# Substitutions in a nanobody against human RPUSD3

The target is human RPUSD3, a mitochondrial protein of the pseudouridine synthase family. The site spans helices, strands and loops, mixing hydrophobic side chains with charged and polar ones.

Target sequence: LGVRPVPEDAGFGTEARHQRQPRGSCQRSGPLGDQPFAGLLPKNLSREELVDALRAAVVDRKGPLVTLNKPQGLPVTGKPGELTLFSVLPELSQSLGLREQELQVVRASGKESSGLVLLSSCPQTASRLQKYFTHARRAQRPTATYCAVTDGIPAASEGKIQAALKLEHIDGVNLTVPVKAPSRKDILEGVKKTLSHFRVVATGSGCALVQLQPLTVFSSQLQVHMVLQLCPVLGDHMYSARVGTVLGQRFLLPAENNKPQRQVLDEALLRRLHLTPSQAAQLPLHLHLHRLLLPGTRARDTPVELLAPLPPYFSRTLQCLGLRLQ

Starting nanobody (VHH) sequence: EVQLVESGGGLVKPGGSLRLSCAASGFTFSNYAAAWFRQAPGKEREFVSAISWSGDTYYADSVKGRFTISRDNAKNSLYLQMNSLRAEDTAVYYCAATPGYEDFYSSHEYDYWGQGTLVTVSS

Here is the predicted structure of the unmutated complex.
Amino acid sequence: LGVRPVPEDAGFGTEARHQRQPRGSCQRSGPLGDQPFAGLLPKNLSREELVDALRAAVVDRKGPLVTLNKPQGLPVTGKPGELTLFSVLPELSQSLGLREQELQVVRASGKESSGLVLLSSCPQTASRLQKYFTHARRAQRPTATYCAVTDGIPAASEGKIQAALKLEHIDGVNLTVPVKAPSRKDILEGVKKTLSHFRVVATGSGCALVQLQPLTVFSSQLQVHMVLQLCPVLGDHMYSARVGTVLGQRFLLPAENNKPQRQVLDEALLRRLHLTPSQAAQLPLHLHLHRLLLPGTRARDTPVELLAPLPPYFSRTLQCLGLRLQ
Amino acid sequence: EVQLVESGGGLVKPGGSLRLSCAASGFTFSNYAAAWFRQAPGKEREFVSAISWSGDTYYADSVKGRFTISRDNAKNSLYLQMNSLRAEDTAVYYCAATPGYEDFYSSHEYDYWGQGTLVTVSS
């Protein structure tokens, strides 16, 4: 089992330390330069191929619980008819031998992120875990830890990010927008106060490996939180344009006037990653749900830890930048 | 004062149809995702259907093809058309809303709830 008991109130439960790694020996993409990032979903994935990929992504099965390592770019939900995790749950259930039992999503990373997805074939277990996660968030006790690579290094080595966020519908795109000093009317208009904790694990080449623990739920919360720190997540092609640079200094730009665009990386960073600008425009989001704490079997048992391995493209980036998770 | 008020529940024979309504007030409903949950006696509350602020719909496997969720933002209303009703659909049905979620299946992610309306499917 890849699961260990951890302390009940474990925040950043690993003993990861901020340390500088030796310079990476990152290898360039060889004759496969057309696909610089290993581990991504194919573009022309059929429904059957998706089910096969998800079956292969199972990292743990315990009782009614099924744990997946979700590939980046697979939406959990989407428009009717769209190929999503939710849309293929019946086929996945049959593929796993759970034919008469409906799989339910208990916890999942979002479309753009990769990492842990927790499913249950038992409604009672799903309800118990959803209550557990909600209670923990309301008590400001983190249960989920994401790993991210950021373009830029946060000024503090750890801290809290608080922001009031709202969804705006701009030119057919749903965008998460920060709201300053929200009023009671703003809350009724759909503004939600959000909170995450972060810790810088390592730095190198102007980038950071950051652990992020959301304590609230809102669309694109972690991406926007890092933009507010002027340190966009690597591969963030939705919000990174909100960080502008003038004479080497970074500034926040108005969210409503800065539509999504492909992230632009400076020349030194491109060189360290062994990427052309064209390849960098295809960077996957480096945001991975790495760790979940689950309640123990009995009330007094220590929480159980679930881990999802970093995707190959994520590990390559860490090696290129000389960063190490530990 | 935020309110969600369900209506349209009642007694119906198996195979019949029923349309539930949920009237929202005291908040800007069009900026919220909305959902229906149900709870049968002695059972846990379970997800039935959800609709995003932009109209994308989601269904529990048990109701796909039989139930249709819709919304009318001009009337601040949410609807659930239930066709081909079965005895196992008997439950109290609840309307819920949230400004943003990652886990639309999880009842604990919804900020506002109605009082529920009873649907009984029996011969």
């Amino acid at each position: 089992l890849g699961v260990r008991p951890v302390p009940e109130d474990a925040g950043f439960g690993t003993e990861a330390r901020h340390q500088r790694q030796p310079r990476g020996s990152c290898q360039r993409s060889g004759p496969l330069g057309d696909q610089p990032f290993a581990g991504l979903l194919p573009k022309n994935l059929s429904r059957e191929e998706l089910v096969d990929a998800l079956r292969a992504a199972v990292v743990d099965r315990k009782g009614p619980l099924v744990t997946l390592n979700k590939p980046q770019g697979l939406p959990v939900t989407g428009k009717p008819g769209e190929l999503t995790l939710f849309s293929v749950l019946p086929e996945l259930s049959q593929s796993l031998g759970l034919r008469e039992q409906e799989l339910q999503v208990v916890r999942a990373s979002g479309k753009e992120s990769s990492g842990l997805v927790l499913l249950s074939s038992c409604p009672q277990t799903a309800s118990r875990l959803q209550k557990y996660f909600t209670h923990a968030r309301r008590a400001q006790r983190p249960t989920a830890t994401y790993c991210a690579v950021t373009d830029g290094i946060p000024a503090a080595s750890e801290g809290k990010i608080q922001a009031a966020l709202k969804l705006e519908h701009i030119d057919g795109v749903n965008l998460t927008v920060p709201v300053k000093a929200p009023s009671r009317k703003d809350i009724l208009e759909g503004v939600k106060k959000t909170l995450s904790h972060f810790r810088v694990v390592a730095t190198g080449s102007g980038c950071a490996l950051v652990q992020l623990q959301p304590l609230t739920v809102f669309s694109s919360q972690l991406q926007v939180h890092m933009v507010l720190q002027l340190c966009p997540v690597l591969g963030d092609h939705m919000y990174s344009a909100r960080v502008g640079t003038v004479l080497g200094q970074r500034f926040l730009l108005p969210a409503e006037n800065n539509k999504p665009q492909r992230q632009v990386l400076d020349e030194a960073l491109l060189r360290r990653l062994h990427l052309t600008p064209s390849q960098a425009a295809q960077l996957p989001l480096h945001l991975h749900l790495h760790r979940l704490l689950l309640p123990g079997t009995r009330a007094r048992d220590t929480p159980v830890e679930l881990l999802a391995p970093l995707p190959p493209y994520f590990s390559r980036t860490l090696q290129c930048l000389g960063l190490r998770l530990q | 004062e935020v309110q969600l008020v369900e209506s349209g529940g009642g007694l119906v024979k198996p195979g019949g149809s029923l349309r539930l309504s949920c009237a929202a007030s005291g908040f800007t409903f069009s900026n919220y995702a909305a959902a229906w949950f149900r709870q049968a006696p002695g059972k846990e509350r379970e997800f039935v259907s959800a609709i995003s602020w932009s109209g994308d719909t989601y269904y529990a496997d048990s109701v796909k093809g039989r139930f249709t969720i819709s919304r009318d933002n001009a009337k601040n209303s949410l609807y659930l058309q239930m066709n081909s009703l079965r005895a196992e659909d008997t439950a109290v049905y609840y309307c819920a809303a949230t400004p943003g979620y990652e886990d639309f299946y999880s009842s604990h992610e919804y900020d506002y709830w109605g009082q529920g309306t009873l649907v009984t499917v029996s011969s």

Residues are numbered sequentially along each chain, not by an antibody scheme. All structures and binding effects here come from computation, and none has been measured. Each step modifies the parent, meaning the best design so far.

## Step 1: D56S+D103L

What follows from removing aspartates in both CDR2 and CDR3?

Predicted affinity falls sharply. In the parent, binder D56 rests against target K79, while binder D103 only grazes target V106, R107 and A108. The variant cannot be placed reliably on the target, so its contacts offer no explanation, and neither substitution can be singled out.

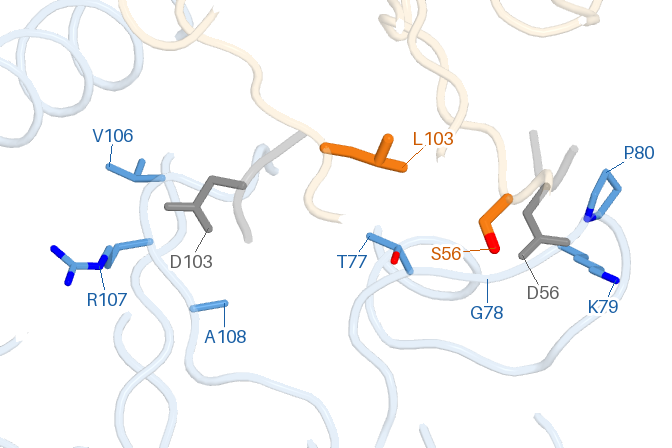
D56S+D103L near target T77 to P80 and V106 to A108, with old side chains in gray, new ones in orange and target residues in blue. Here and below, any dashes link polar atoms that lie close in one sampled model; a bond that most other predictions lack is treated as absent in the text.

## Step 2: D56S+Y105F

How does D56S fare when a CDR3 tyrosine also loses its hydroxyl?

The pair is predicted to be tolerated, with no gain, so the parent stays. Binder S56 loses steady contact with the target. Binder F105 keeps the tyrosine's contacts with target F86 and V105 and adds T77, suggesting that the ring suffices on this hydrophobic patch. With D56S tolerated here, D103L becomes the likelier cause of the loss in step 1.

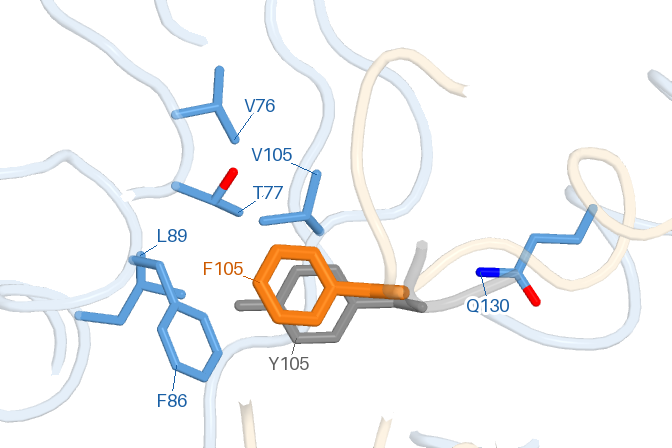
Y105F among target T77, F86 and V105.

## Step 3: D56S+E109M

What if D56S comes with methionine in place of a CDR3 glutamate?

The result is a large predicted loss. Binder E109 forms a salt bridge with target R137 and lies against V217, whereas the variant has no dependable bound structure. Methionine could supply hydrophobic contact but cannot pair with arginine's charge, which plausibly explains the loss.

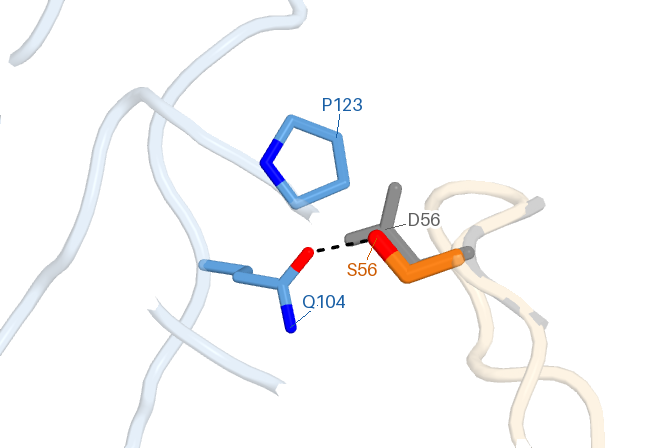
D56S with target Q104 and P123, the old binder overlaid on the new pose.

## Step 4: S54E+D56S

Does shifting a negative charge along CDR2 matter?

Predicted affinity is essentially unchanged, and the parent is kept. Binder S54 scarcely reaches target N174, while E54 hydrogen-bonds to it. Binder S56 retains contact with target K79. The extra bond brings no evident benefit, perhaps because it only replaces bonds to water.

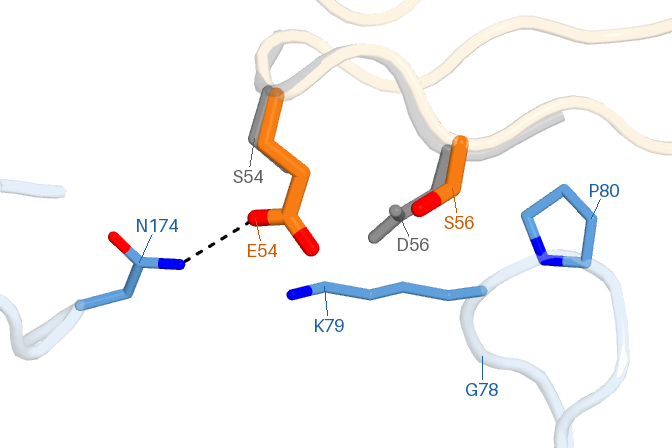
S54E+D56S beside target G78, K79, P80 and N174.

## Step 5: W53Y+D56S

What does a smaller aromatic ring in CDR2 do alongside D56S?

This variant badly underperforms in silico. Binder W53 lies against target L167, H169 and N174 and hydrogen-bonds to the latter two. No trustworthy placement emerges with tyrosine, which probably cannot reproduce the indole's breadth and bonding geometry.

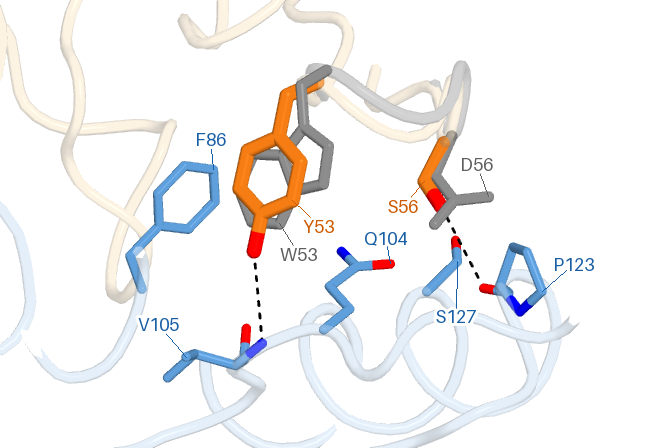
W53Y+D56S with target F86, Q104, V105, P123 and S127, the old binder overlaid on the new pose.

## Step 6: D56S+H108Y

What happens when D56S accompanies a histidine-to-tyrosine substitution in CDR3?

Predicted affinity rises, and this design becomes the parent. Binder Y108 keeps histidine's contacts with target Q130, K131 and T134, adding a hydrogen bond to S127 and one from its backbone to R138. Binder S56 still meets target K79. Fuller engagement of the helix may outweigh two lost contacts: binder E44's salt bridge with target K131 and binder E102's packing against target V217. Y108 is the likelier contributor, though it is not tested alone.

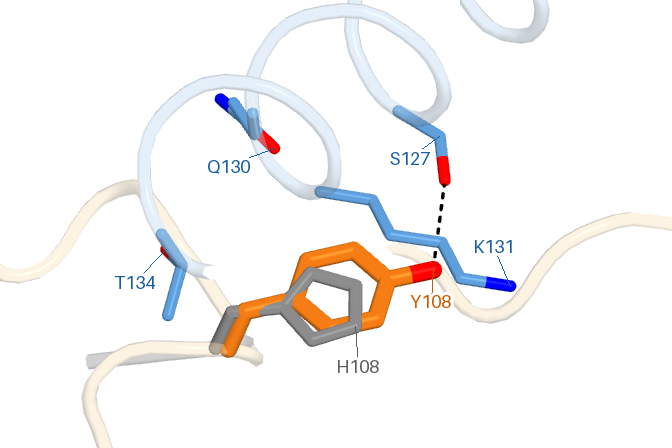
H108Y against target S127, Q130, K131 and T134.

## Step 7: S107T+Y108H

How does restoring the CDR3 histidine work with threonine next to it?

The pair is predicted to be severely damaging. In the parent, binder S107 just brushes target Q130, and binder Y108 engages the helix. The variant's position on the target is uncertain. Losing tyrosine may hurt, and threonine's branched side chain may distort the loop, but these effects cannot be separated.

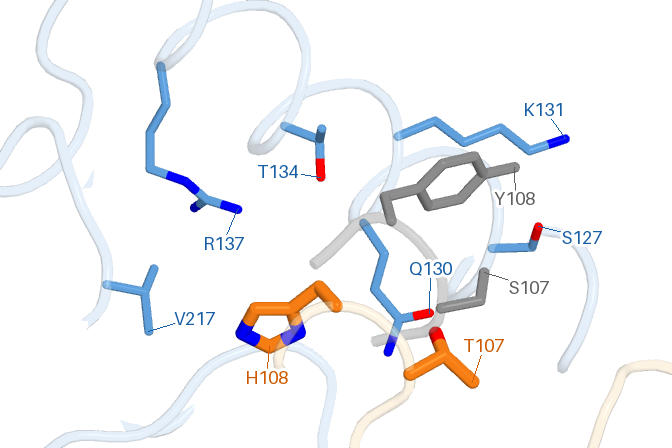
S107T+Y108H near target S127, Q130, T134, R137 and V217.

## Step 8: E102D+Y108H

And if that histidine is paired with a shorter CDR3 acid?

The design is predicted to bind far more weakly and is dropped. Binder E102 rests against target S219, but D102 only skims S219 and T77. Binder H108 keeps target K131 and T134 while losing Q130 and both of tyrosine's hydrogen bonds. Binder E44 also leaves target Q124. Reduced reach at both substituted positions is a plausible cause.

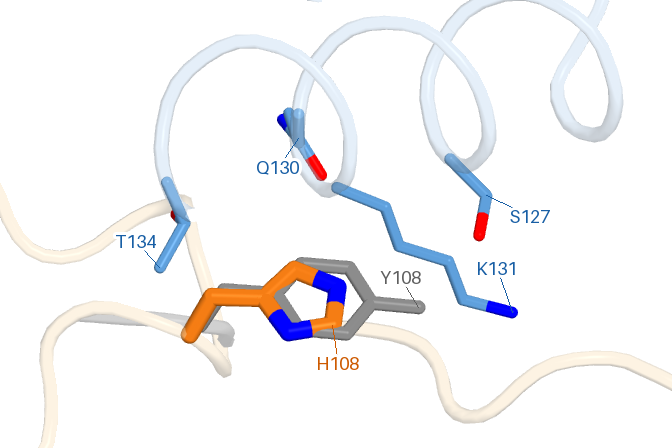
Y108H beside target S127, Q130, K131 and T134.

## Step 9: S54Y+D61R+S106D

What comes of combining a CDR2 ring, a framework charge reversal and a CDR3 acid?

Together they give a predicted gain and form the new parent. Binder Y54 lies against target H169, where serine only grazed N174. Binder R61 keeps target P90 but gives up aspartate's packing and backbone hydrogen bond with target E102. Binder D106 contacts target Q130, as serine did. Added aromatic contact and removal of an acid near target E102 could both help, but no substitution is isolated.

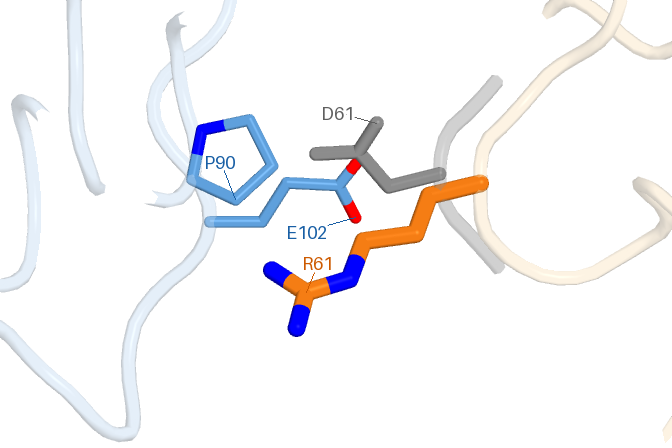
D61R near target P90 and E102.

## Step 10: R61K+T98E+Y101L+Y108F

How does a framework lysine fare with these CDR3 substitutions?

The combination outperforms the parent in silico and replaces it. Binder T98 hardly reaches target K192, whereas E98 forms a salt bridge with it, as binder D111 loses its own. Binder F108 covers target S127 as well as Q130, K131 and T134. Binder K61 stays on target P90, and binder L101 has less contact with target V217 than tyrosine did.

Elsewhere, binder F47 gains target F86, and binder Y58 and E102 hydrogen-bond to the target backbone at G78 and K111, respectively. Binder E109 loses a hydrogen bond to target T134. The new charge pair and wider helix coverage may contribute, but credit belongs to the set.

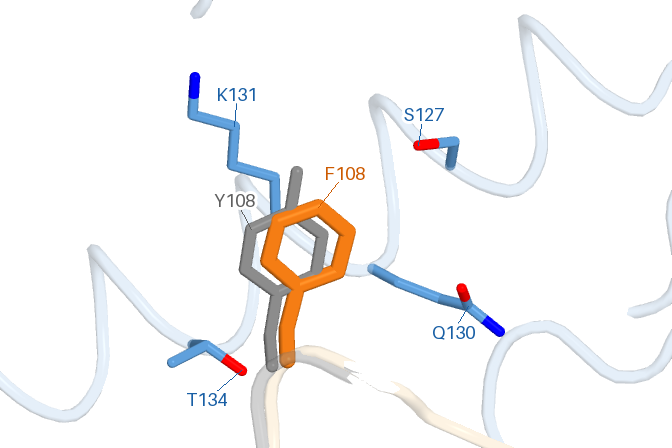
Y108F against target S127, Q130, K131 and T134.

## Step 11: Y54S

What does returning this CDR2 position to serine do?

Predicted affinity falls slightly, so tyrosine stays. Binder Y54 now leans on target N174, and S54 exchanges that packing for a hydrogen bond. The ring's broader surface appears to be worth a little more than the polar contact.

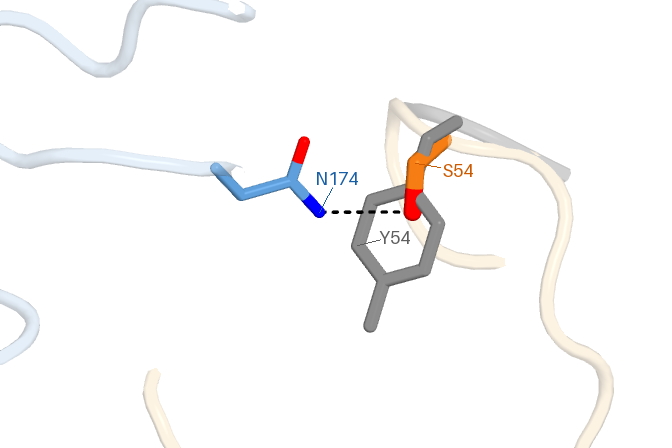
Y54S beside target N174.

## Step 12: D103E

Does lengthening this CDR3 acid make a difference?

It is predicted to be neutral and is not carried forward. Binder D103 contacts target V76 and T77 and hydrogen-bonds to both the backbone and side chain of T77. Binder E103 keeps the V76 contact and the side-chain bond. Gains elsewhere, including binder Y59 and K64 against target P80, may offset losses such as binder F47 against target F86.

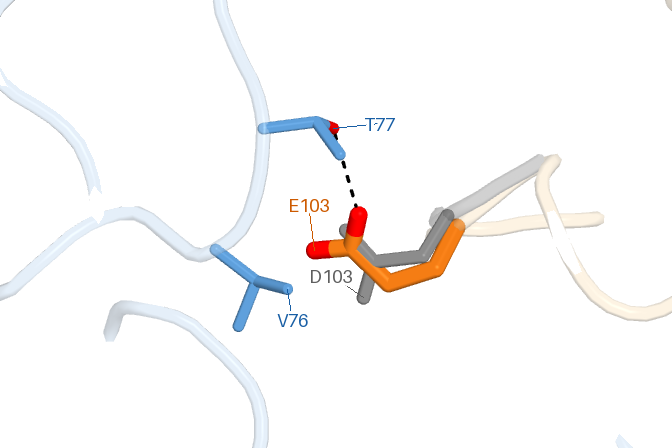
D103E beside target V76 and T77.

## Step 13: N31R+Y54T+K61R

What do arginines in CDR1 and the framework do alongside a CDR2 threonine?

Predicted affinity holds about level, leaving the parent in place. Binder R31 still touches target E189 but trades asparagine's bond to that backbone for one to L167, adding a salt bridge with E168. Binder T54 meets target H169 instead of N174. Binder R61 keeps target P90 and bonds to the F86 backbone, but approaches the like charge of target R47. That repulsion and contacts lost elsewhere may cancel the additions.

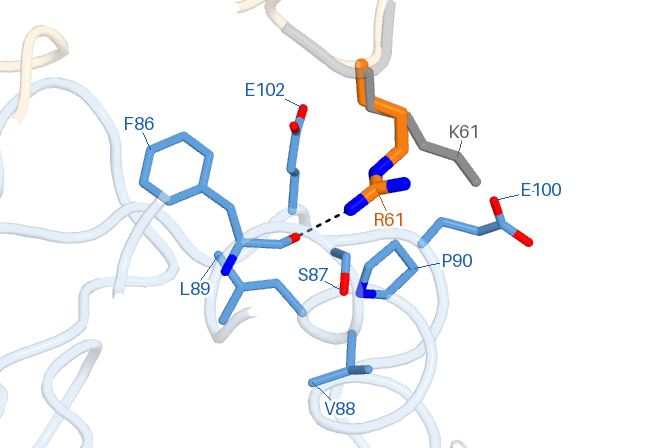
K61R near target F86, P90, E100 and E102.

## Step 14: P99H

What happens when histidine replaces the CDR3 proline?

A large predicted loss follows. Binder P99 sits against target G190. Histidine keeps that contact, adds target L167 and F218, and bonds to the L167 backbone. However, binder F27, N31 and Y32 lose interactions with target L188, E189 and I187, respectively. The bulkier, less constrained residue may dislodge CDR1 at a cost exceeding its local gains.

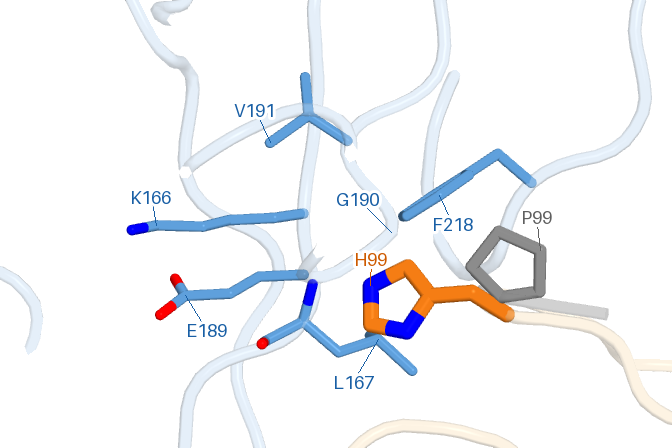
P99H among target L167, E189, G190 and F218.

## Step 15: K61R+F108H

How does framework arginine combine with histidine in CDR3?

The variant is predicted to bind more weakly, and the parent stands. Binder R61 still meets target P90, and binder H108 touches the same helix residues as phenylalanine. Elsewhere, binder Y58 loses its bond to the target G78 backbone, and binder D103 loses its packing and backbone bond with target T77. Since K61R is tolerated in step 13's combination, the smaller, more polar histidine is the likelier cause, though local contacts do not explain it.

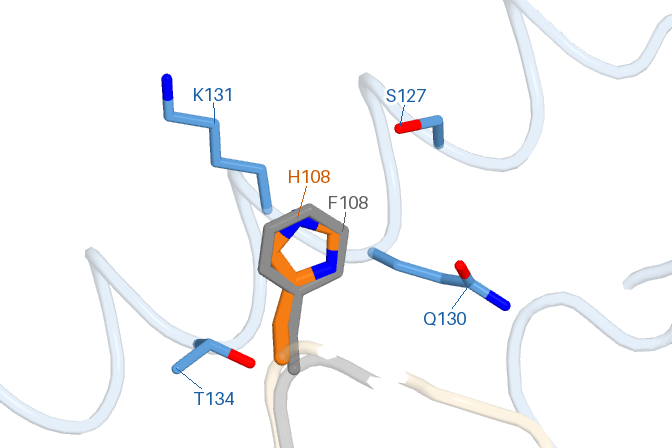
F108H against target S127, Q130, K131 and T134.

## The resulting design

The best design comes from step 10 and carries S54Y+D56S+D61K+T98E+Y101L+S106D+H108F. It is predicted to bind far more tightly than the start, with a confidently modelled interface.

Final sequence: EVQLVESGGGLVKPGGSLRLSCAASGFTFSNYAAAWFRQAPGKEREFVSAISWYGSTYYAKSVKGRFTISRDNAKNSLYLQMNSLRAEDTAVYYCAAEPGLEDFYDSFEYDYWGQGTLVTVSS

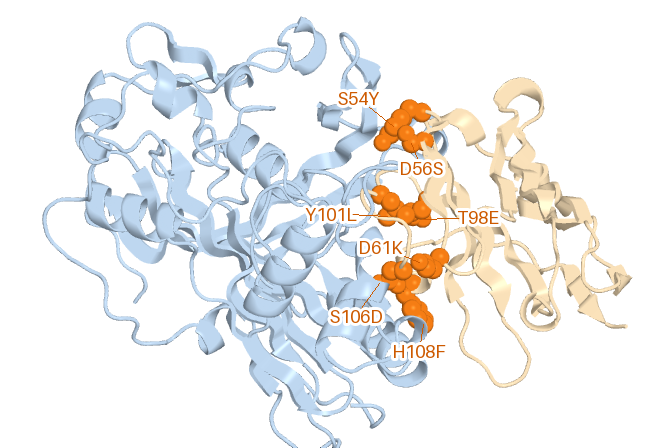
The whole complex, with the target pale blue, the binder pale orange and side chains that differ from the start as orange spheres.

## What this target wants from a binder

The predictions favor aromatic surfaces: binder W53 against target L167, H169 and N174, and phenylalanine or tyrosine at binder 108 along the target helix from S127 to T134. Either ring suits binder 105, and tyrosine has a slight edge over serine at binder 54.

They also favor acids facing basic residues, with binder E98, E109 and D111 paired to target K192, R137 and R138. Binder 103 accepts either acid beside target T77, and the better designs carry lysine or arginine at binder 61. Support for E98 and position 61 comes only from combined substitutions, and D111 is never varied.

The predictions argue for keeping binder P99 and the CDR1 contacts with target I187 to E189, and against P99H. They also disfavor the combinations containing W53Y, D103L, E109M, E102D, S107T or a return to histidine at binder 108. New local contacts appear worthwhile only when the rest of the interface holds.